Nanobody designs against a Leptospira YbaB/EbfC protein

Target, a YbaB/EbfC family nucleoid-associated protein from an unclassified Leptospira, possibly one domain of it: MFNNAKEKFENLKKMKRMRSQVKNLEKELLLVDFNGESKGGQVTCTMDGKFNIKKLDISETLISSKDKKNIEKYVAEAVSKALTAAQKGSADKIQEMGGLQNLGF

Starting nanobody (VHH): QVQLVETGGGLVQTGGSLRLSCKASGRTLFLYVFGWFRQAPGKERDFVAKIIWLVPKVTYADSVKGRFTISRDNASNMVYLLMNNLKPEDTAVYYCAAGDLFRPAGINPELYPYWGQGTQVTVSS

Predicted starting complex, target first:
Amino acid sequence: MFNNAKEKFENLKKMKRMRSQVKNLEKELLLVDFNGESKGGQVTCTMDGKFNIKKLDISETLISSKDKKNIEKYVAEAVSKALTAAQKGSADKIQEMGGLQNLGF
Amino acid sequence: QVQLVETGGGLVQTGGSLRLSCKASGRTLFLYVFGWFRQAPGKERDFVAKIIWLVPKVTYADSVKGRFTISRDNASNMVYLLMNNLKPEDTAVYYCAAGDLFRPAGINPELYPYWGQGTQVTVSS
């Protein structure tokens, strides 16, 4: 009876601490930028750790070329590279919280 | 937000193998934990295996370690459960489940918000 109440209280404290740490991780991921570039740097993409695209920049030279195929190719390349960087960076940050595995990660 | 559909259940003999598949659809699957749970007749839903998609990181119930393998495929948005050396005790309805990485559910089925319909696995003697 009393042991059950103490165990419940300690589990609630654990859960509160875990939720706070996970919330802070989520905030950190939203503030980190991951970049990808097409070959030659003509398109750049910036993505956060939750995979939102924050910026997509196409050079004036590429736009002025009016080369639809190359524009599409370089945009896809930049986004893919940004996504790869974001995947690795976010996975690394989550692994840094590996001490939370006992708490339900 | 996430939809899950299991396939691959069936009847298999003791010592046999079976691979379950879970097709996942939704936004940003990278931010999810996927799990396999099973429910035998008259029993509660028990944890089998889970995978943190992004890392990836896998966790198994003790009763299936060394026999079962959970994996995922980015290209097809699939989660798999390869079940080897099956025993009659593995007979159950198997469910795929998913939860938000930032709202950890652990091995507790009650904390997973998304579930498939289940697929029956029957292991005969």

Every structure and outcome here is computed, with designs judged by their predicted interfaces and nothing measured. Numbering runs sequentially along each chain and follows no antibody scheme.

The site combines helical surfaces with loops. In the starting model, the binder's CDR3 sets F102 against target V22, L25, E26, L29 and K50, with binder P104 alongside at target V22. From CDR1, F30 and L31 meet the target's loop residue F51. From CDR2, L54 and V55 follow the target helix from Q87 to Q95. The target's terminal F105 lies against binder I52, L101 and P104. This starting nanobody is the current lead.

The first design, F102Y in CDR3, scores far below the current lead. The phenylalanine lies among target V22, L25, E26, L29 and K50, whereas the tyrosine variant cannot be placed reliably. Tyrosine adds only a hydroxyl, so this largely nonpolar patch may lack the room or the hydrogen-bond partner to accommodate it.

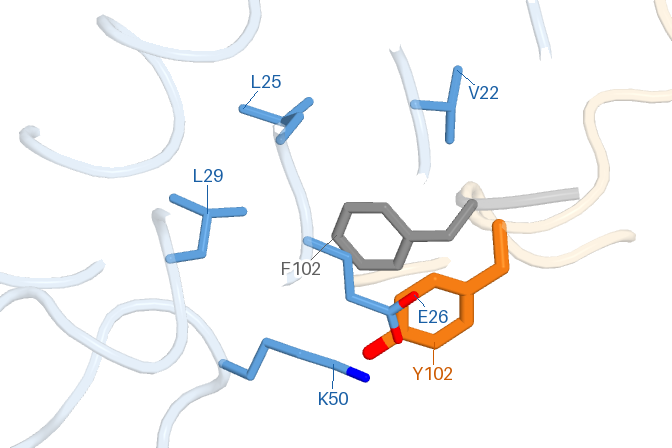
F102Y laid onto the earlier pose, with the old side chain in gray, the new one in orange, and target V22, L25, E26, L29 and K50 in blue. Throughout, dashed lines are the polar contacts of just the one model drawn; a bond that most other predictions lack is treated as absent in the text.

V33I, in CDR1, scores above the current lead. Valine makes no consistent contact with the target, but isoleucine, longer by one carbon, reaches target F105. Binder K57 also gains contact with target L100. The extra carbon probably fills a gap beside the aromatic ring while keeping valine's branched, nonpolar character. V33I is carried forward.

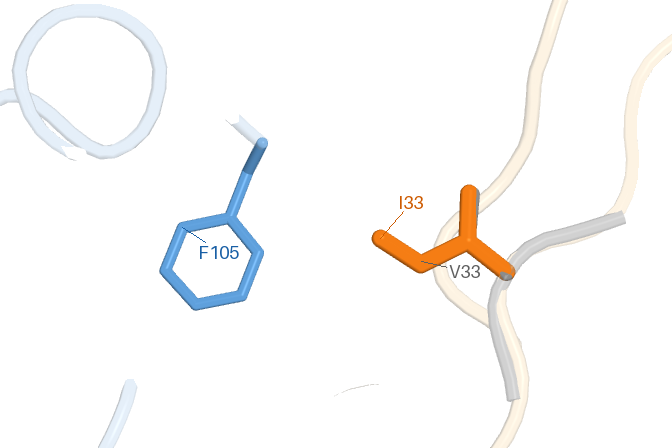
V33I beside target F105.

T28N/F30G/I52L, spanning CDR1 and CDR2, scores above the current lead. Binder N28 keeps the threonine's contact with target F51, and L52 stays against target F105. Binder F30 lay against target F51 and Q87, while glycine only grazes F51, so that ring appears dispensable in this combination. Elsewhere, binder K50 moves its hydrogen bond from the backbone of target F105 to that of G104. Binder V55 gains target L100 and binder K57 gains target F105, while binder L101 loses target F105 and binder P104 loses target G104. A better fit around the target's tail may account for the gain, but no single swap can take the credit. All three join V33I in the current lead.

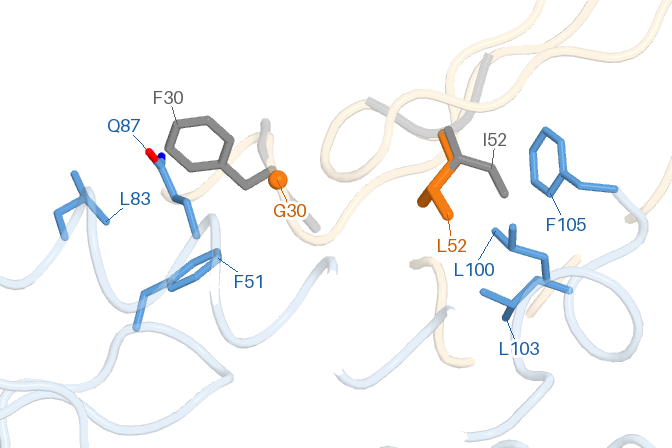
I52L and F30G with target F51, L83, Q87, L100, L103 and F105.

With K57T in CDR2, the design scores about level with the current lead. Lysine rests against target L100 and F105. Threonine keeps F105, meets target G99 and Q101, and hydrogen-bonds to the G99 backbone. Binder T59 gains a hydrogen bond to the target F105 backbone, and binder L52 reaches target L100. However, binder K50 loses its bond to target G104, binder L101 leaves target L103, and binder V55 trades target L100 for I94. Gains and losses seem to cancel, and K57 stays.

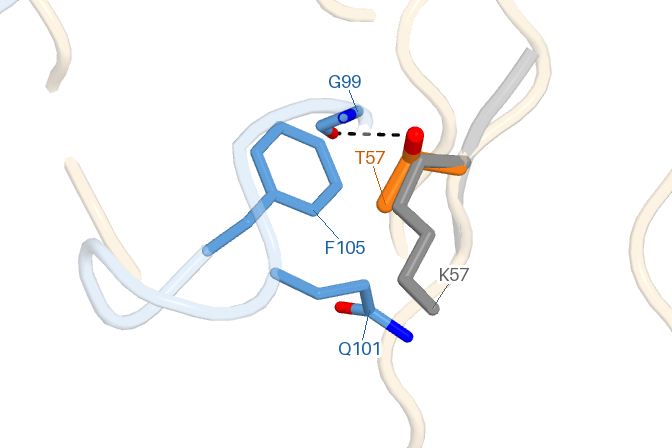
K57T with target G99, Q101 and F105, the old binder laid onto the new pose.

G30L/L31Y/L52T, in CDR1 and CDR2, comes in far below the current lead. There, binder G30 skims target F51, L31 lies against target K50 and F51, and L52 meets target F105. The variant has no dependable pose to compare. Added bulk could crowd target F51, and a small polar threonine could cover F105 poorly, but these effects cannot be separated.

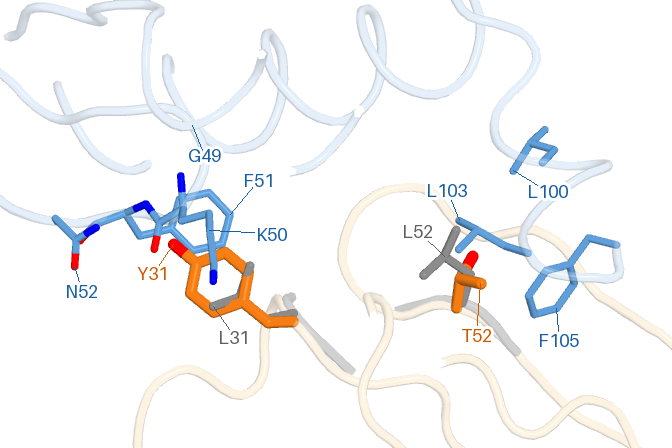
L31Y and L52T laid onto the earlier pose, near target K50, F51, L100, L103 and F105.

The CDR3 swap F102L scores far below the current lead. Of the phenylalanine's partners, target V22, L25, E26, L29 and K50, leucine retains only E26. Binder P104 also loses target V22. Being hydrophobic is apparently not enough here, and the patch seems to need the reach and flat face of the ring.

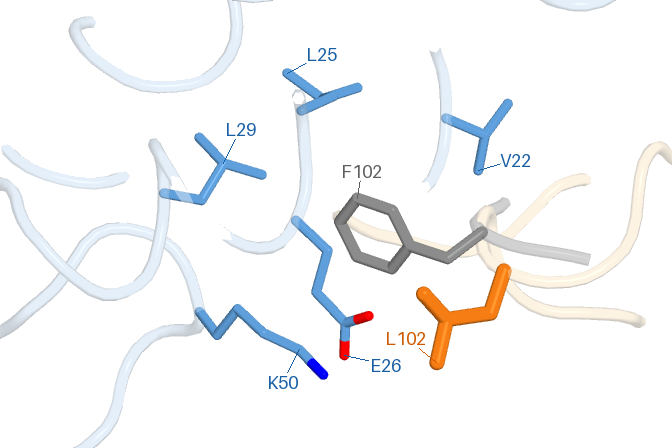
F102L with target V22, L25, E26, L29 and K50.

I51V/V55A/K57R, all in CDR2, puts the design below the current lead. Binder position 51 only brushes target F105 with either residue, and arginine keeps the lysine's contacts with target L100 and F105. The visible loss is at binder position 55, where valine meets target A91, Q95 and L100 but alanine scarcely reaches Q95. That lost nonpolar contact is a plausible cause, though V55A is not tested alone.

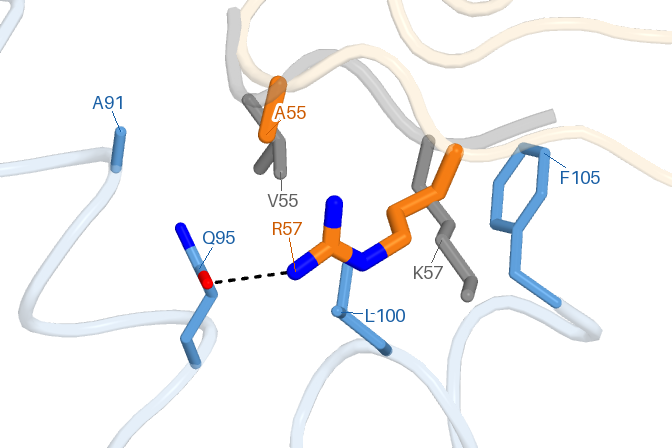
K57R and V55A with target A91, Q95, L100 and F105.

P104G, in CDR3, scores far below the current lead. The proline sits against target V22 and L103, while glycine holds no lasting contact. A new contact between binder L52 and target L100 does not compensate. Proline restricts the backbone and glycine frees it, so the swap may both remove a nonpolar surface and loosen the loop that presents binder F102.

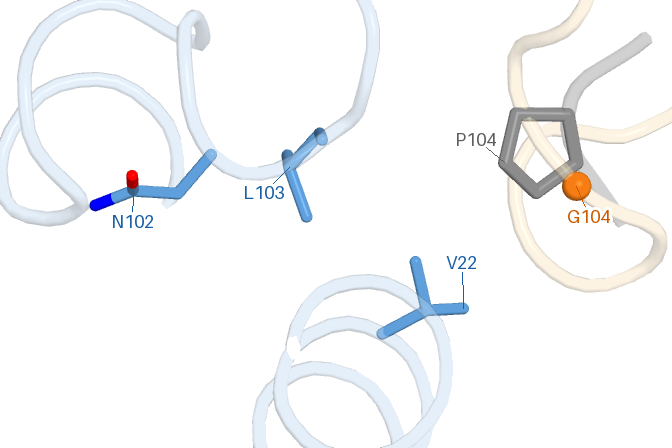
P104G with target V22, N102 and L103.

The design carrying L31Q/I33W/I51M, across CDR1 and CDR2, falls far below the current lead. Before the swaps, binder L31 contacts target K50 and F51, I33 contacts target F105, and I51 lies at the edge of F105. Afterwards the binder's placement is uncertain. Tryptophan may overfill the space that suits isoleucine, and glutamine may be too polar beside target F51, but neither explanation is isolated.

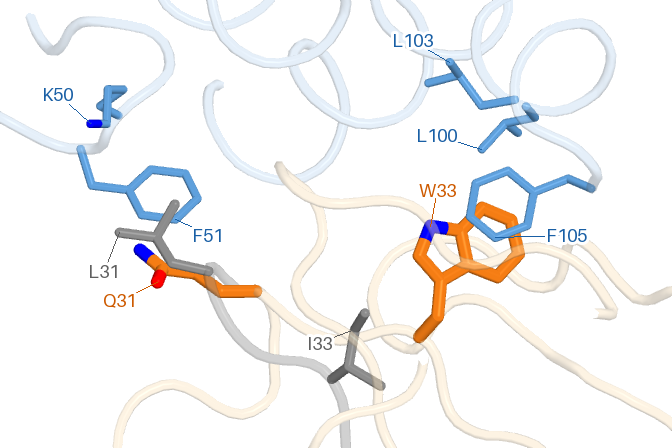
L31Q and I33W with target K50, F51, L100, L103 and F105.

In CDR2, I51M/K57V/T59L scores below the current lead. Valine keeps the lysine's partners, target L100 and F105, and binder positions 51 and 59 remain at the fringe of the target's tail. Binder V55 exchanges target L100 for I94, and binder P104 picks up target M18. These modest shifts do not clearly explain the drop.

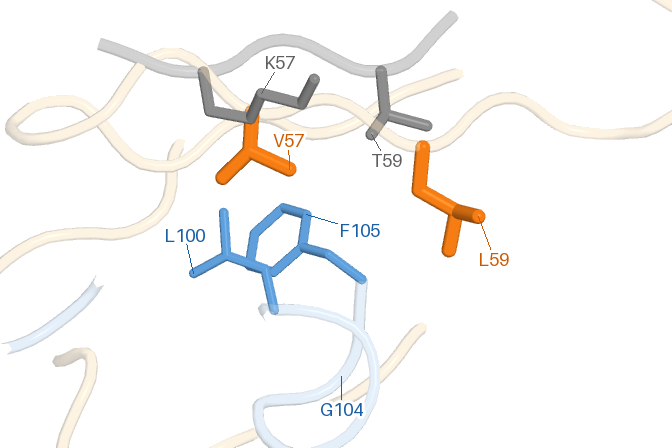
K57V and T59L with target L100, G104 and F105.

F102V leaves the design far below the current lead. The CDR3 ring that spans target V22, L25, E26, L29 and K50 gives way to a short branched side chain, and no trustworthy pose emerges. Valine is smaller even than leucine and probably cannot cover the patch.

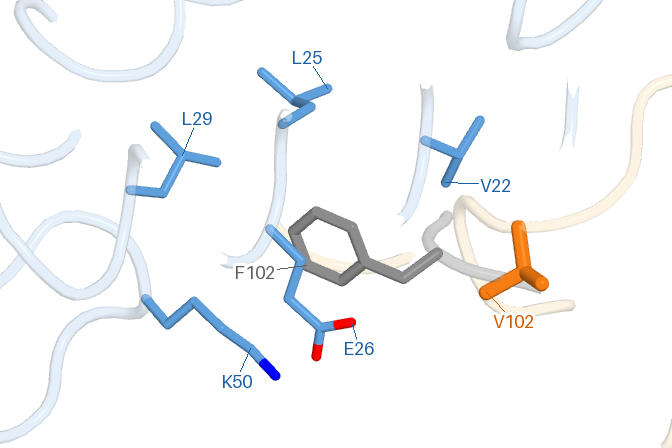
F102V laid onto the earlier pose, with target V22, L25, E26, L29 and K50.

F102Y, now made with the accepted CDR1 and CDR2 swaps in place, scores far below the current lead. Phenylalanine has the same partners as at the start, and the tyrosine variant again has no well-defined placement. The same result in both backgrounds suggests that the difficulty is local to the hydroxyl.

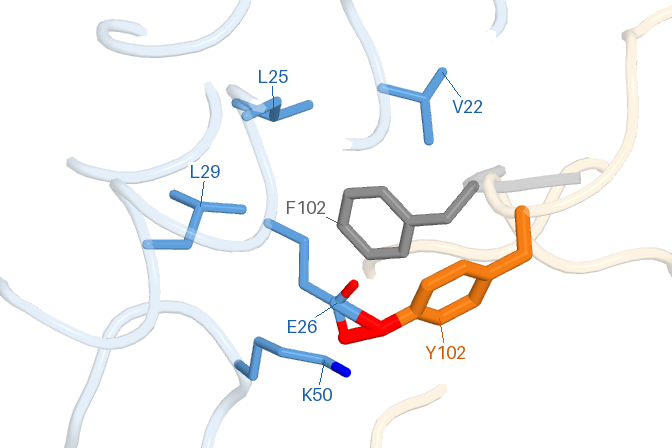
F102Y with target V22, L25, E26, L29 and K50.

A105P, in CDR3, scores above the current lead. Neither alanine nor proline makes sustained contact with the target, so contacts do not explain the gain. One possibility is that a proline directly after binder P104 stiffens the loop in a shape that suits the site. A105P becomes part of the current lead.

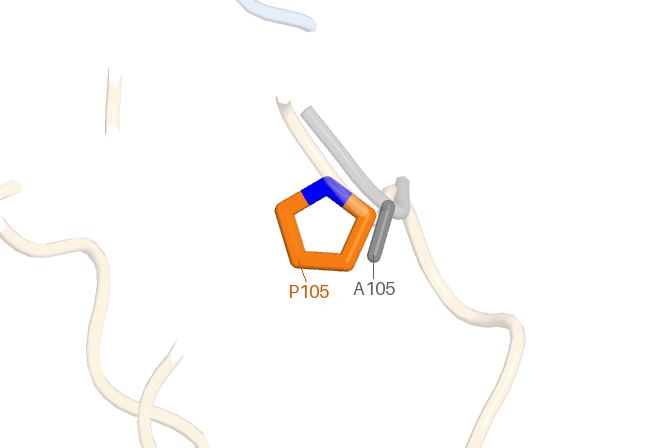
A105P, with no target residue close enough to be drawn.

G30D/L54A/P104M changes each CDR and scores far below the current lead. Aspartate, like the glycine before it, stays marginal, just reaching target F51 and Q87. Binder L54 spans target F51, Q87, S90 and A91, whereas alanine meets only A91 and I94. Methionine keeps the proline's contact with target V22 and adds M18 and R19, but gives up L103. Losing the leucine's bulk or the proline's rigidity could each contribute, and the methionine's new contacts do not rescue the combination.

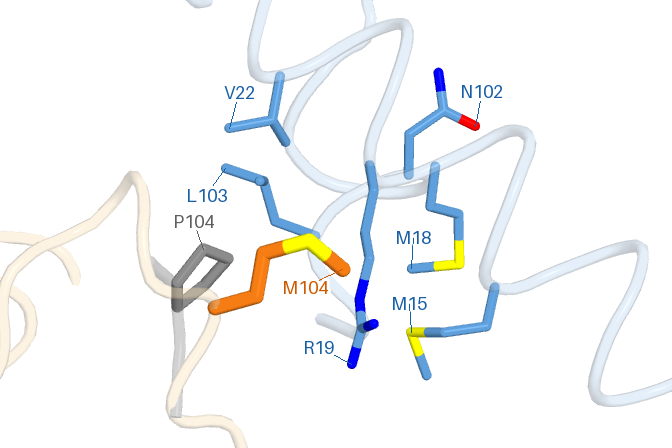
P104M with target M15, M18, R19, V22, N102 and L103.

With I33E in CDR1, the design lands far below the current lead. Isoleucine lies against target F105, and the glutamate variant yields no reliable arrangement of the complex. Burying a carboxylate beside a phenyl ring is costly, and the target's terminal carboxylate may add repulsion. Together with V33I, this points to a preference for a medium-sized nonpolar side chain.

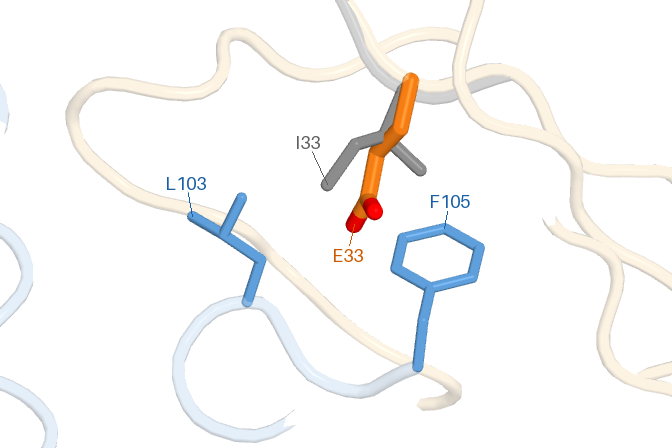
I33E laid onto the earlier pose, with target L103 and F105.

I51T/L54Y/L101E, in CDR2 and CDR3, scores far below the current lead. In the lead, binder I51 is peripheral to target F105, L54 fits among target F51, Q87, S90 and A91, and L101 meets target L103. The variant's pose is too uncertain to assign contacts. Tyrosine may be too large against the helix, and glutamate is a poor partner for a leucine, though the individual costs are unknown.

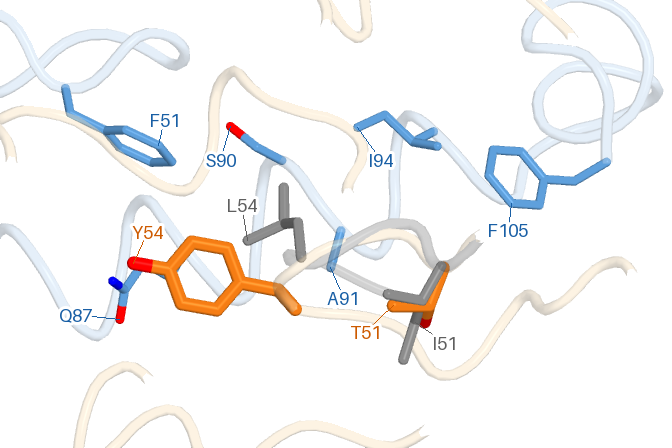
L54Y and I51T laid onto the earlier pose, with target F51, Q87, S90, A91, I94 and F105.

L31G/L101I/F102L, in CDR1 and CDR3, ends up far below the current lead. It removes the side chain facing target K50 and F51, reshapes the one at target L103, and replaces the ring on the helix around target L25. The model cannot place this binder with confidence. F102L was already very costly alone and may be sufficient, so the result says little about the other swaps.

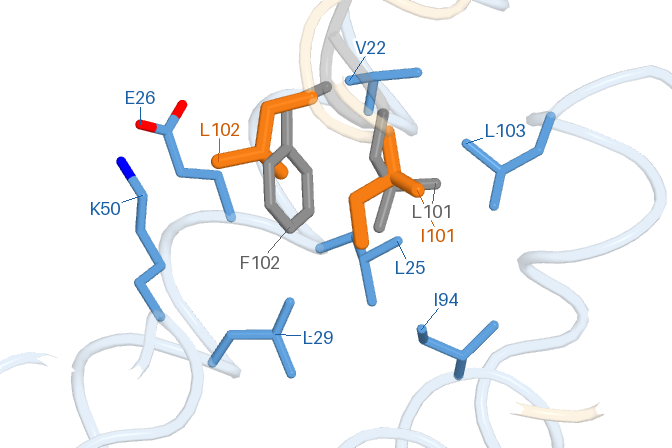
F102L and L101I with target V22, L25, E26, L29, K50, I94 and L103.

The best design overall carries T28N/F30G/V33I/I52L/A105P. It scores far above the starting nanobody, and its interface is predicted with confidence.

Final sequence: QVQLVETGGGLVQTGGSLRLSCKASGRNLGLYIFGWFRQAPGKERDFVAKILWLVPKVTYADSVKGRFTISRDNASNMVYLLMNNLKPEDTAVYYCAAGDLFRPPGINPELYPYWGQGTQVTVSS

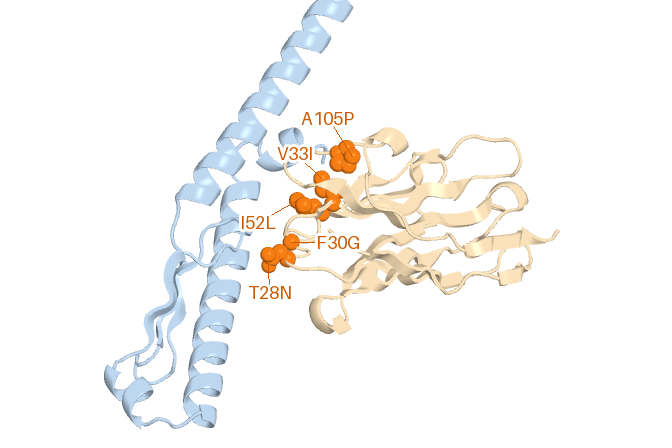
The whole final complex, with the target in pale blue, the binder in pale orange, and side chains that differ from the start as orange spheres.

The predictions favor a largely nonpolar binding surface with closely matched side-chain sizes. The clearest preference is for phenylalanine at binder position 102, against target V22, L25, E26, L29 and K50. Nearby, they favor binder P104, which meets target V22 and L103, and binder P105, which may help through loop shape.

Around the target's terminal F105, they favor isoleucine at binder position 33. In the best model it is accompanied by binder L52 and K57, with binder K50 hydrogen-bonding to the target G104 backbone. Position 57 takes threonine about equally well. The other supporting contacts are binder N28 and L31 at target F51, binder L54 and V55 along the helix from target Q87 to Q95, and binder L101 at target L103. Keeping those leucines and the valine looks favorable, and glycine is acceptable at binder position 30, though this evidence comes only from combined swaps.

The predictions argue most firmly against tyrosine or a smaller aliphatic residue at binder position 102, glycine at 104 and glutamate at 33. More tentatively, they disfavor trimming binder L54 or V55 to alanine and putting large aromatic rings at binder positions 31, 33 or 54.